The target is a pyridoxamine 5'-phosphate oxidase family protein from Segeticoccus: MSTFISPQNSAVGTDHRGSLVLPQAACLQRVAAVPVGRVGFRSGGDVLILPVNHLVSGTTVVFRTEWGAKVEALSDGTPVSFEADAFDARSRTGWSVLVKGTAEWVTDDSECQELDRRAGASWLPAGMDPVWIRIRPEEITGRELGPLEPTAAPATPA

The starting binder is a nanobody, numbered sequentially along its chain: EVQLVESGGGLVQAGDSLRLSCTASGRIPEENGMAWFRQAPGKEREFVSVIFPEADITDYADSVRGRFSISADSAKNTVYLQMNSLKPEDTAVYYCAVIDANNLLKRRNRNYYTHWGQGTQVTVSS

Modelled complex:
């Protein structure tokens, strides 16, 4: 009989700074709830970070961008990182999600039409002849930040 | 402590539809996924479909995409598999199981699943 491992947390626990670690499914749920994220990738000798209007489609992150050198850098299995977050400065709560994976062009016309319908008007400038890029996740990590309160226990040695 | 019970299997003809149900008898965290696997005689248990209801994420094996549909009723702790356009190749024992929300990227790998049910037989005759 295999060792049974009980799922003990909605979040996988806390990191060394007290942030709640989000399970992968909750990470994508969070990403789907905000309209803008950031994609990071290598282009030539540089590391670029660009804001994108993204969607979550199935288990992938997709975004629309314009033709050009940046699109060439994001073709056919290019390693990329995608980040999304939301923070409320008053409550000091929020979350951040990092998706590491590979990028590819979306080439199916009917899929592109559905994505266009879902995307609507862009928050960011769109170029002529936009292209849809899909990020297939290989690693998903995320953290939820809750209220930070002073506590007596951590202050005992100080 | 969680037990899963499948139901709704039976004998049908090719082209028919069938709806399977899987009900959990214990508490399953809402962020976790529930899935269907199947095992034909002499073959290994293979992935069919999974749903993560809270995240609104679904996935399907290529062999059933477009024909099968997975859904959940979280209030009843129940997951359904609607199987349309059944083929003799769909003949198998169908099992449901649970996957931790932290293992979404492993969702097609049976080794990451727990709380397997007893299975329900589906037989599709030509």
């Amino acid at each position: 009989m295999s060792t049974f491992i009980s799922p003990q947390n909605s979040a996988v626990g806390t990191d060394h700074r007290g942030s709640l670690v989000l399970p992968q499914a909750a990470c994508l749920q969070r990403v789907a709830a905000v309209p803008v994220g950031r994609v990071g990738f290598r282009s030539g000798g540089d590391v670029l970070i660009l804001p994108v209007n993204h969607l979550v489609s199935g288990t992938t992150v997709v975004f629309r961008t314009e033709w050009g050198a940046k699109v060439e850098a994001l073709s056919d299995g290019t390693p990329v990182s995608f980040e999304a977050d939301a923070f409320d400065a008053r409550s000091r709560t929020g979350w951040s999600v990092l998706v590491k994976g590979t990028a590819e062009w979306v080439t199916d016309d009917s899929e592109c039409q559905e994505l266009d319908r879902r995307a609507g008007a862009s928050w960011l400038p769109a170029g002529m002849d936009p292209v849809w890029i899909r990020i297939r996740p290989e690693e998903i990590t995320g953290r939820e930040l809750g209220p930070l309160e002073p506590t007596a226990a951590p202050a005992t040695p100080a | 402590e969680v037990q899963l019970v499948e139901s709704g299997g039976g004998l049908v003809q090719a082209g028919d539809s069938l709806r399977l149900s899987c009900t959990a008898s214990g508490r399953i965290p809402e962020e976790n996924g529930m899935a269907w696997f199947r095992q034909a005689p002499g073959k290994e248990r293979e992935f069919v479909s999974v749903i993560f209801p809270e995240a609104d994420i679904t996935d399907y094996a290529d062999s059933v995409r477009g024909r099968f549909s997975i859904s959940a009723d979280s209030a009843k702790n129940t997951v359904y598999l609607q199987m349309n356009s059944l083929k003799p190749e769909d003949t198998a024992v169908y099992y449901c199981a649970v996957i931790d929300a932290n293992n979404l990227l492993k969702r097609r790998n049976r080794n990451y699943y727990t709380h397997w049910g007893q299975g329900t037989q589906v037989t599709v005759s030509s």

Every structure and outcome here is computed, and none comes from measurement.

Binder Leu105, in CDR3, rests against target Gln24 and Pro137 through Ile140, and its backbone hydrogen-bonds to Gln24. Does L105F weaken the interaction? Yes, the predicted interaction is far weaker, and Leu105 stays. The variant cannot be placed reliably on the target, perhaps because a rigid ring does not fit where leucine does.

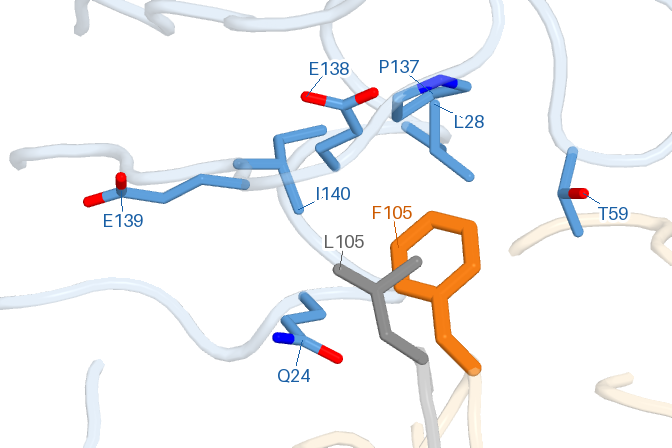
L105F near target Gln24 and Pro137 through Ile140, with the old side chain gray, the new one orange and target residues blue. The close-ups each come from a single predicted structure, whose polar contacts are dashed; the discussion ignores those that don't recur across predictions.

Binder Phe52, in CDR2, lies against target Ala25. If only variants that improve binding are worth keeping, does F52W qualify? It qualifies; predicted binding goes up, and Trp52 is carried forward. It still meets Ala25, while binder Ala55 gains contact with target Gln29 and binder Ile57 with target Ala25. The broader ring may cover this small helical residue more fully.

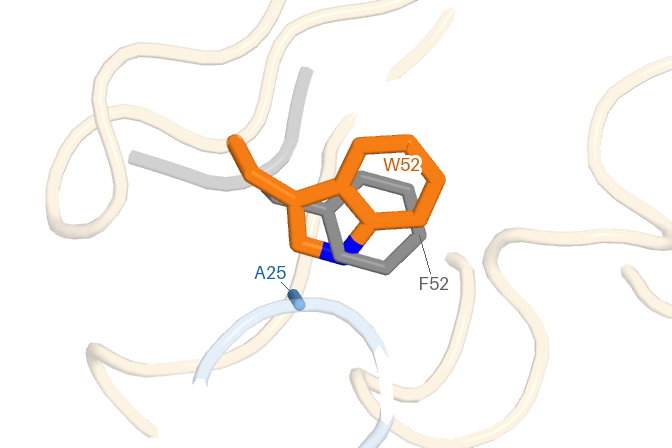
F52W beside target Ala25.

Binder Ile28 has no steady target contact, while the backbone of binder Glu54 hydrogen-bonds to target Gln29. How is binding affected by I28L with E54I? Positively, in the prediction, and both are kept. Ile54 retains the bond and packs against target Ala25 and Gln29, while Leu28 finds no steady partner. Binder Ile57 reaches target Thr59, binder Asn102 bonds to the target's Gln24 backbone, and binder Ala55 leaves Ala25. Added nonpolar packing could explain the gain, but neither substitution is tested alone.

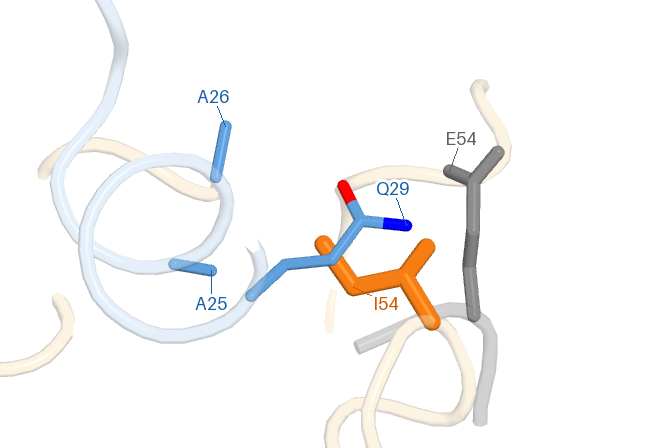
E54I with target Ala25, Ala26 and Gln29.

Binder Asn102 touches target Pro23 and hydrogen-bonds to Gln24, while binder Leu105 spans Gln24 and the target's Pro137 to Ile140 strand. Would N102I with L105Y make the binder better? Probably not; it looks far worse in the prediction and is dropped. No dependable pose emerges. Isoleucine cannot form side-chain hydrogen bonds, and tyrosine may fit as poorly as phenylalanine seems to.

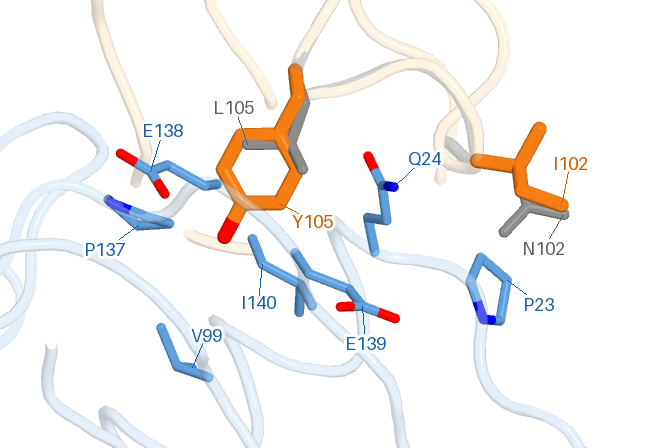
N102I and L105Y laid onto the earlier design's pose, near target Pro23, Gln24 and Pro137 through Ile140.

Binder Thr58 grazes target Gly58 and Thr59, and binder Arg107 both packs against and hydrogen-bonds to Thr59. Does T58R with R107Y hold the target more firmly than the best design so far does? No, far less firmly by prediction, so neither is kept. Arg58 only brushes Gly58, and Tyr107 touches Thr59 without the bond. The pose shifts: binder Ile57 trades target Ala25 and Thr59 for Gly58, and binder Asn102 loses its bond to the target's Gln24 backbone. Arginine's long polar reach may help hold the binder in register, though either substitution could be responsible.

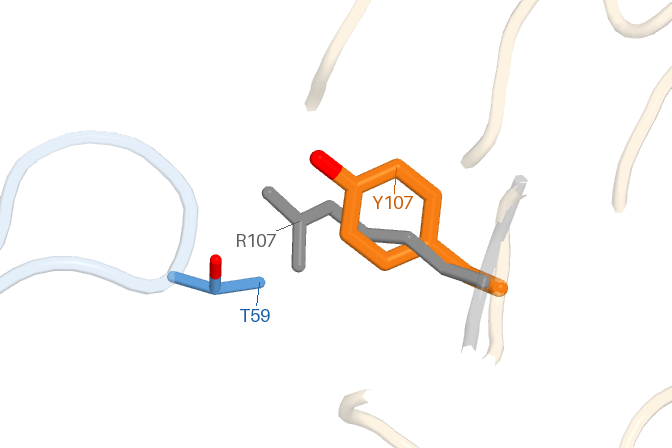
R107Y beside target Thr59, with the old binder laid onto the new pose.

Binder Glu31, in CDR1, only skims target Ala25. Does E31D weaken the interaction? No, the modelled interaction is essentially unaffected, and Glu31 stays. Asp31 lightly touches target Pro23 and Ala25. Shortening a peripheral side chain while keeping its charge probably matters little.

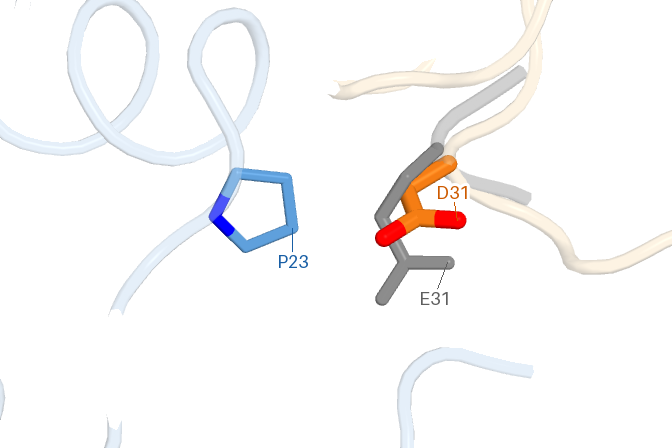
E31D near target Pro23.

Binder Asn103 makes marginal contact with target Gln24, while binder Leu105 lies against Gln24 and the target strand. On a budget that covers only improvements, does N103F with L105T qualify? It doesn't; predicted binding drops sharply, with no reliable placement. Small, polar threonine may fail to replace leucine's packing, although the new phenylalanine could also interfere.

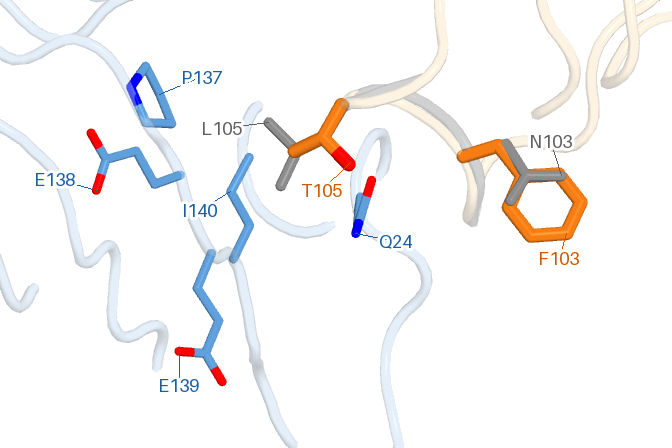
N103F and L105T laid onto the earlier design's pose, with target Gln24 and Pro137 through Ile140.

Binder Leu104 contacts target Gln24, Ala25, Leu28 and Thr59, and its backbone bonds to Gln24. Binder Arg107 bonds to Thr59. How is binding affected by L104R with R107H? Very negatively, as computed, and the pair is discarded. The pose is too uncertain to read. A charge beside target Leu28 is plausibly costly, and histidine may be too short to replace arginine.

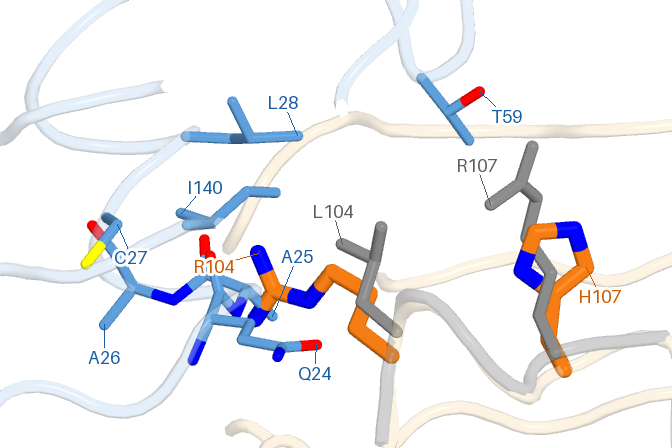
L104R and R107H laid onto the earlier design's pose, near target Gln24, Ala25, Leu28 and Thr59.

Binder Asn102 engages target Pro23 and Gln24, and binder Leu104 covers the target helix and Thr59. Would N102S with L104F make the binder better? Probably not; the prediction is far worse, and both are set aside. Ser102 keeps only the bond from its own backbone to Gln24, while Phe104 retains leucine's contacts and adds target Ile140. Binder Ala55 and Asp59 gain target Ala25 and Thr59 respectively, as binder Ile54 and Ile57 lose Gln29 and Thr59. The lost asparagine contacts or crowding by the ring may outweigh the additions.

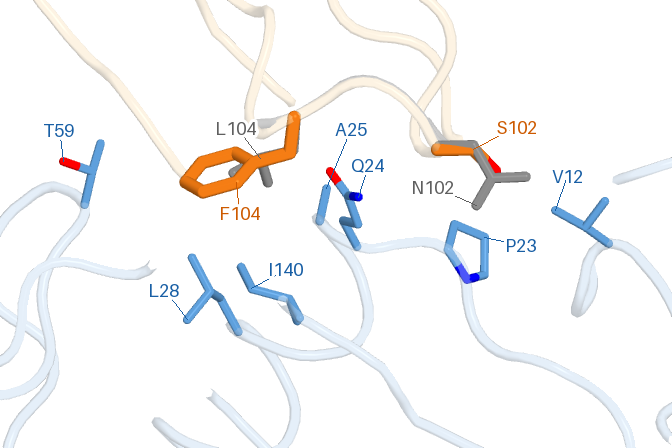
N102S and L104F near target Pro23, Gln24, Leu28 and Ile140, with the old binder laid onto the new pose.

Binder Asp59 just reaches target Thr59, which binder Leu104 contacts along with the target helix. Does D59L with L104N leave the target bound more firmly than in the best design so far? No, the expected hold is far looser, so neither is adopted. No trustworthy pose is found. Polar asparagine probably suits target Ala25 and Leu28 poorly, but its effect cannot be separated from that of D59L.

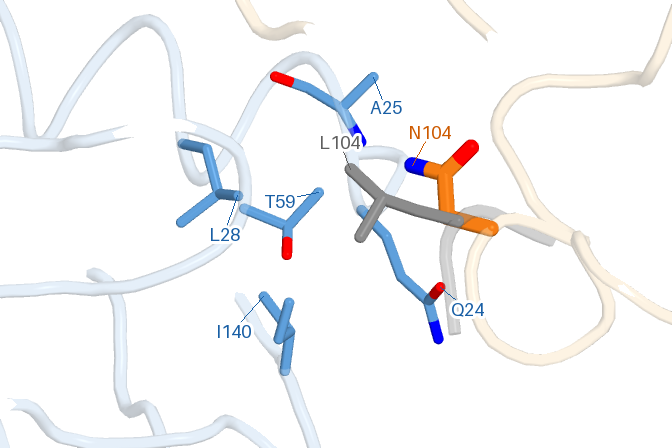
L104N laid onto the earlier design's pose, with target Gln24, Ala25, Leu28 and Thr59.

Neither binder Asn32, in CDR1, nor binder Arg108, in CDR3, touches the target consistently. Does N32D with R108T weaken the interaction? No, the predicted interaction tightens, and both join the best design so far. The new residues also lack steady contacts. Binder Ala55 and Asp59 pick up target Ala25 and Thr59 respectively, while binder Ile54 and Ile57 stop packing against Gln29 and Thr59. These contacts do not explain the gain; loop shape or the more negative charge might.

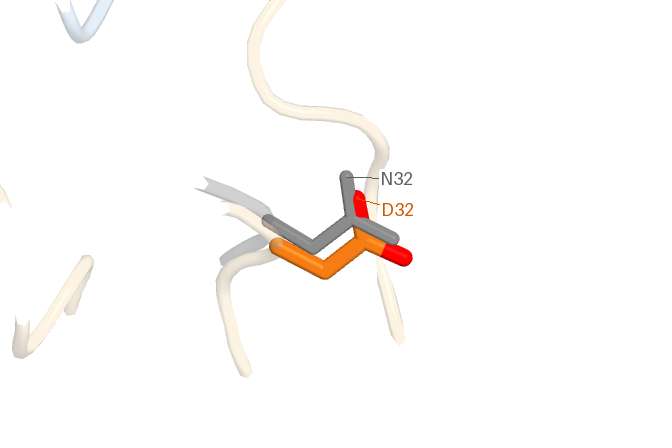
N32D, with no target residue close enough to be drawn.

Binder Leu105 still bonds to target Gln24 through its backbone and leans on the target strand. If only stronger binding earns a place, does L105P qualify? It doesn't; computed binding falls steeply, and the binder has no clear position. Proline lacks a backbone NH and restricts the loop, so it may disrupt both bonding and packing.

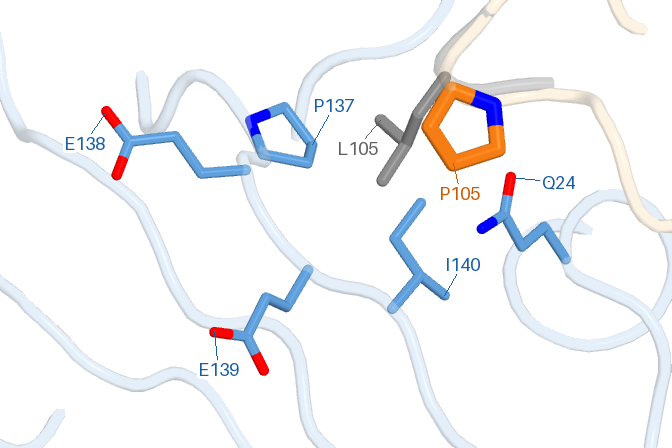
L105P laid onto the earlier design's pose, with target Gln24 and Pro137 through Ile140.

Binder Ile54 bonds through its backbone to target Gln29. Binder Ala101 touches target Pro23 and forms backbone-to-backbone hydrogen bonds with Gln24 and Ala25. How is binding affected by I54S with A101G? Negatively, in the prediction, so neither stays. Both positions keep their bonds, but Gly101 loses Pro23, and binder Asn102 loses its bond to the Gln24 backbone. Removing alanine's methyl may cost packing and loosen the loop, though Ser54 could contribute.

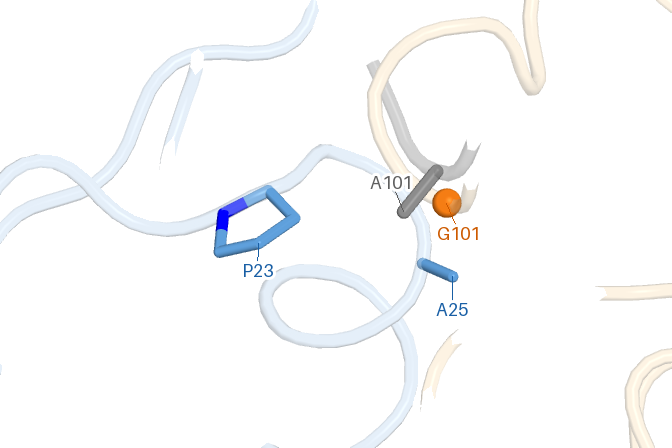
A101G with target Pro23 and Ala25.

Binder Leu104 sits on the target helix and shares target Thr59 with binder Arg107. Would L104F with R107T make the binder better? Probably not; it is predicted to be much worse and is left behind. Its placement is uncertain. The ring may crowd the helix, and threonine may not reach Thr59.

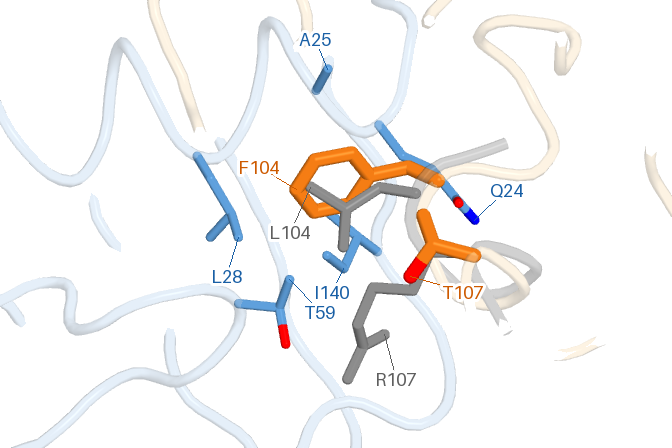
L104F and R107T with target Gln24, Leu28, Thr59 and Ile140.

With binder Leu104 still on the target helix and binder Arg107 bonded to target Thr59, does L104F with R107Q give a firmer hold? No, a far weaker one is predicted, and the pair is rejected. Again no credible pose appears. Glutamine is longer than threonine yet brings no rescue, which casts suspicion on the shared Phe104 without isolating it.

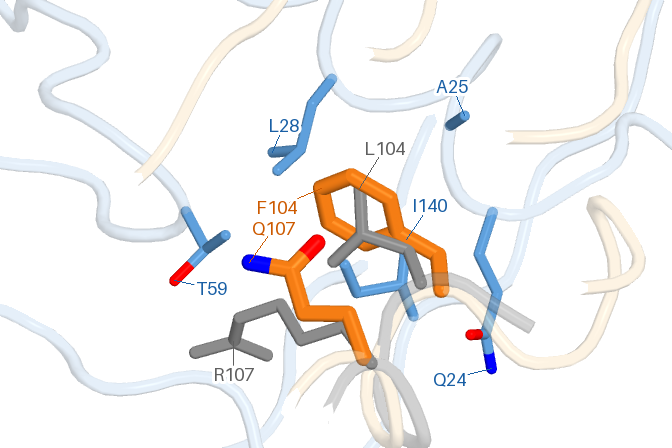
L104F and R107Q with target Gln24, Leu28, Thr59 and Ile140.

In the best design so far, binder Glu31 has no steady target contact. Does E31D weaken the interaction in this setting? No, the predicted interaction is about the same, and Glu31 remains. Asp31 merely grazes target Pro23, probably too lightly to matter.

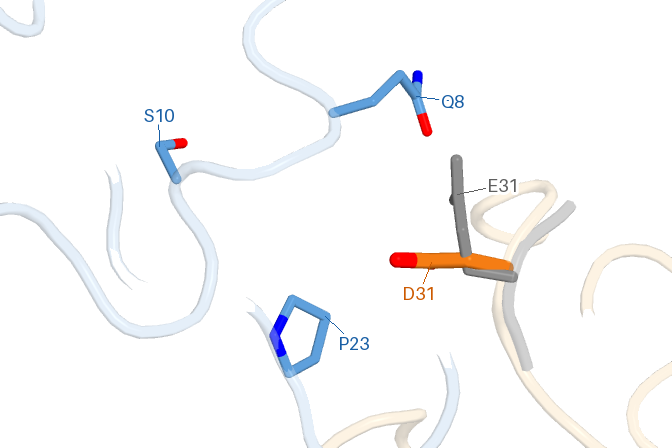
E31D with target Gln8, Ser10 and Pro23.

Binder Arg107 lies against target Thr59 and hydrogen-bonds to it. With room only for variants that improve binding, does R107N qualify? It doesn't; predicted binding goes down. Asn107 scarcely reaches Thr59, binder Ile57 loses target Ala25, and binder Asn102 loses its bond to the target's Gln24 backbone. A polar group alone seems insufficient without arginine's length or charge.

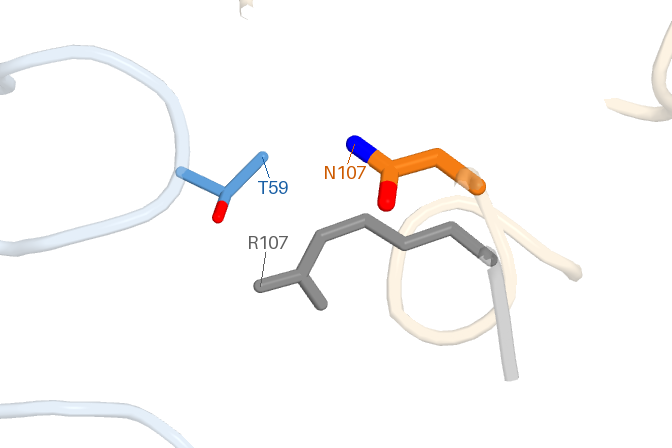
R107N beside target Thr59.

The best design overall carries I28L, N32D, F52W, E54I and R108T. It is predicted to be far better than the start, with a confidently modelled interface: EVQLVESGGGLVQAGDSLRLSCTASGRLPEEDGMAWFRQAPGKEREFVSVIWPIADITDYADSVRGRFSISADSAKNTVYLQMNSLKPEDTAVYYCAVIDANNLLKRTNRNYYTHWGQGTQVTVSS

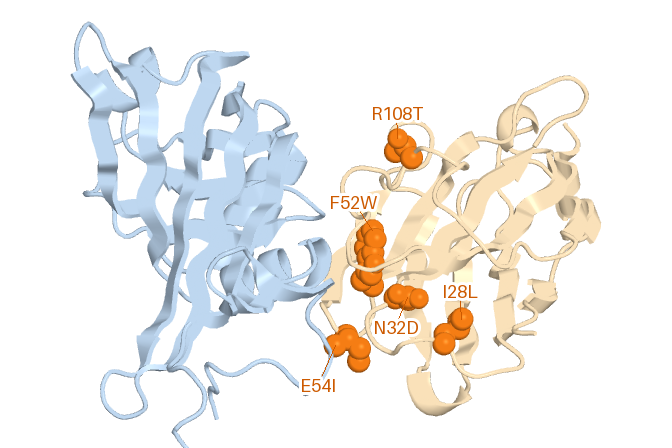
The whole final complex, with the target pale blue, the binder pale orange and side chains that differ from the start as orange spheres.

The predictions favor a binder whose CDR3 grips the start of the target helix at Gln24 and Ala25 through backbone hydrogen bonds. Binder Ala101 adds a small nonpolar contact with target Pro23, and binder Asn102 a polar side chain for the Gln24 backbone. Leucine is favored at binder 104, against the helix, and at 105, against the Pro137 to Ile140 strand, while arginine at 107 supplies a long hydrogen-bond donor for target Thr59. Among these positions, only 105 and 107 are tested by single substitutions.

The predicted gains lie around that core: tryptophan at binder 52 over target Ala25 and, only as pairs, I28L with E54I and N32D with R108T. The predictions argue against a ring or proline at binder 105 and a short side chain at 107. Less certainly, since these come with other substitutions, they also disfavor glycine at 101, replacing Asn102, threonine at 105, and charged, polar or aromatic residues at 104.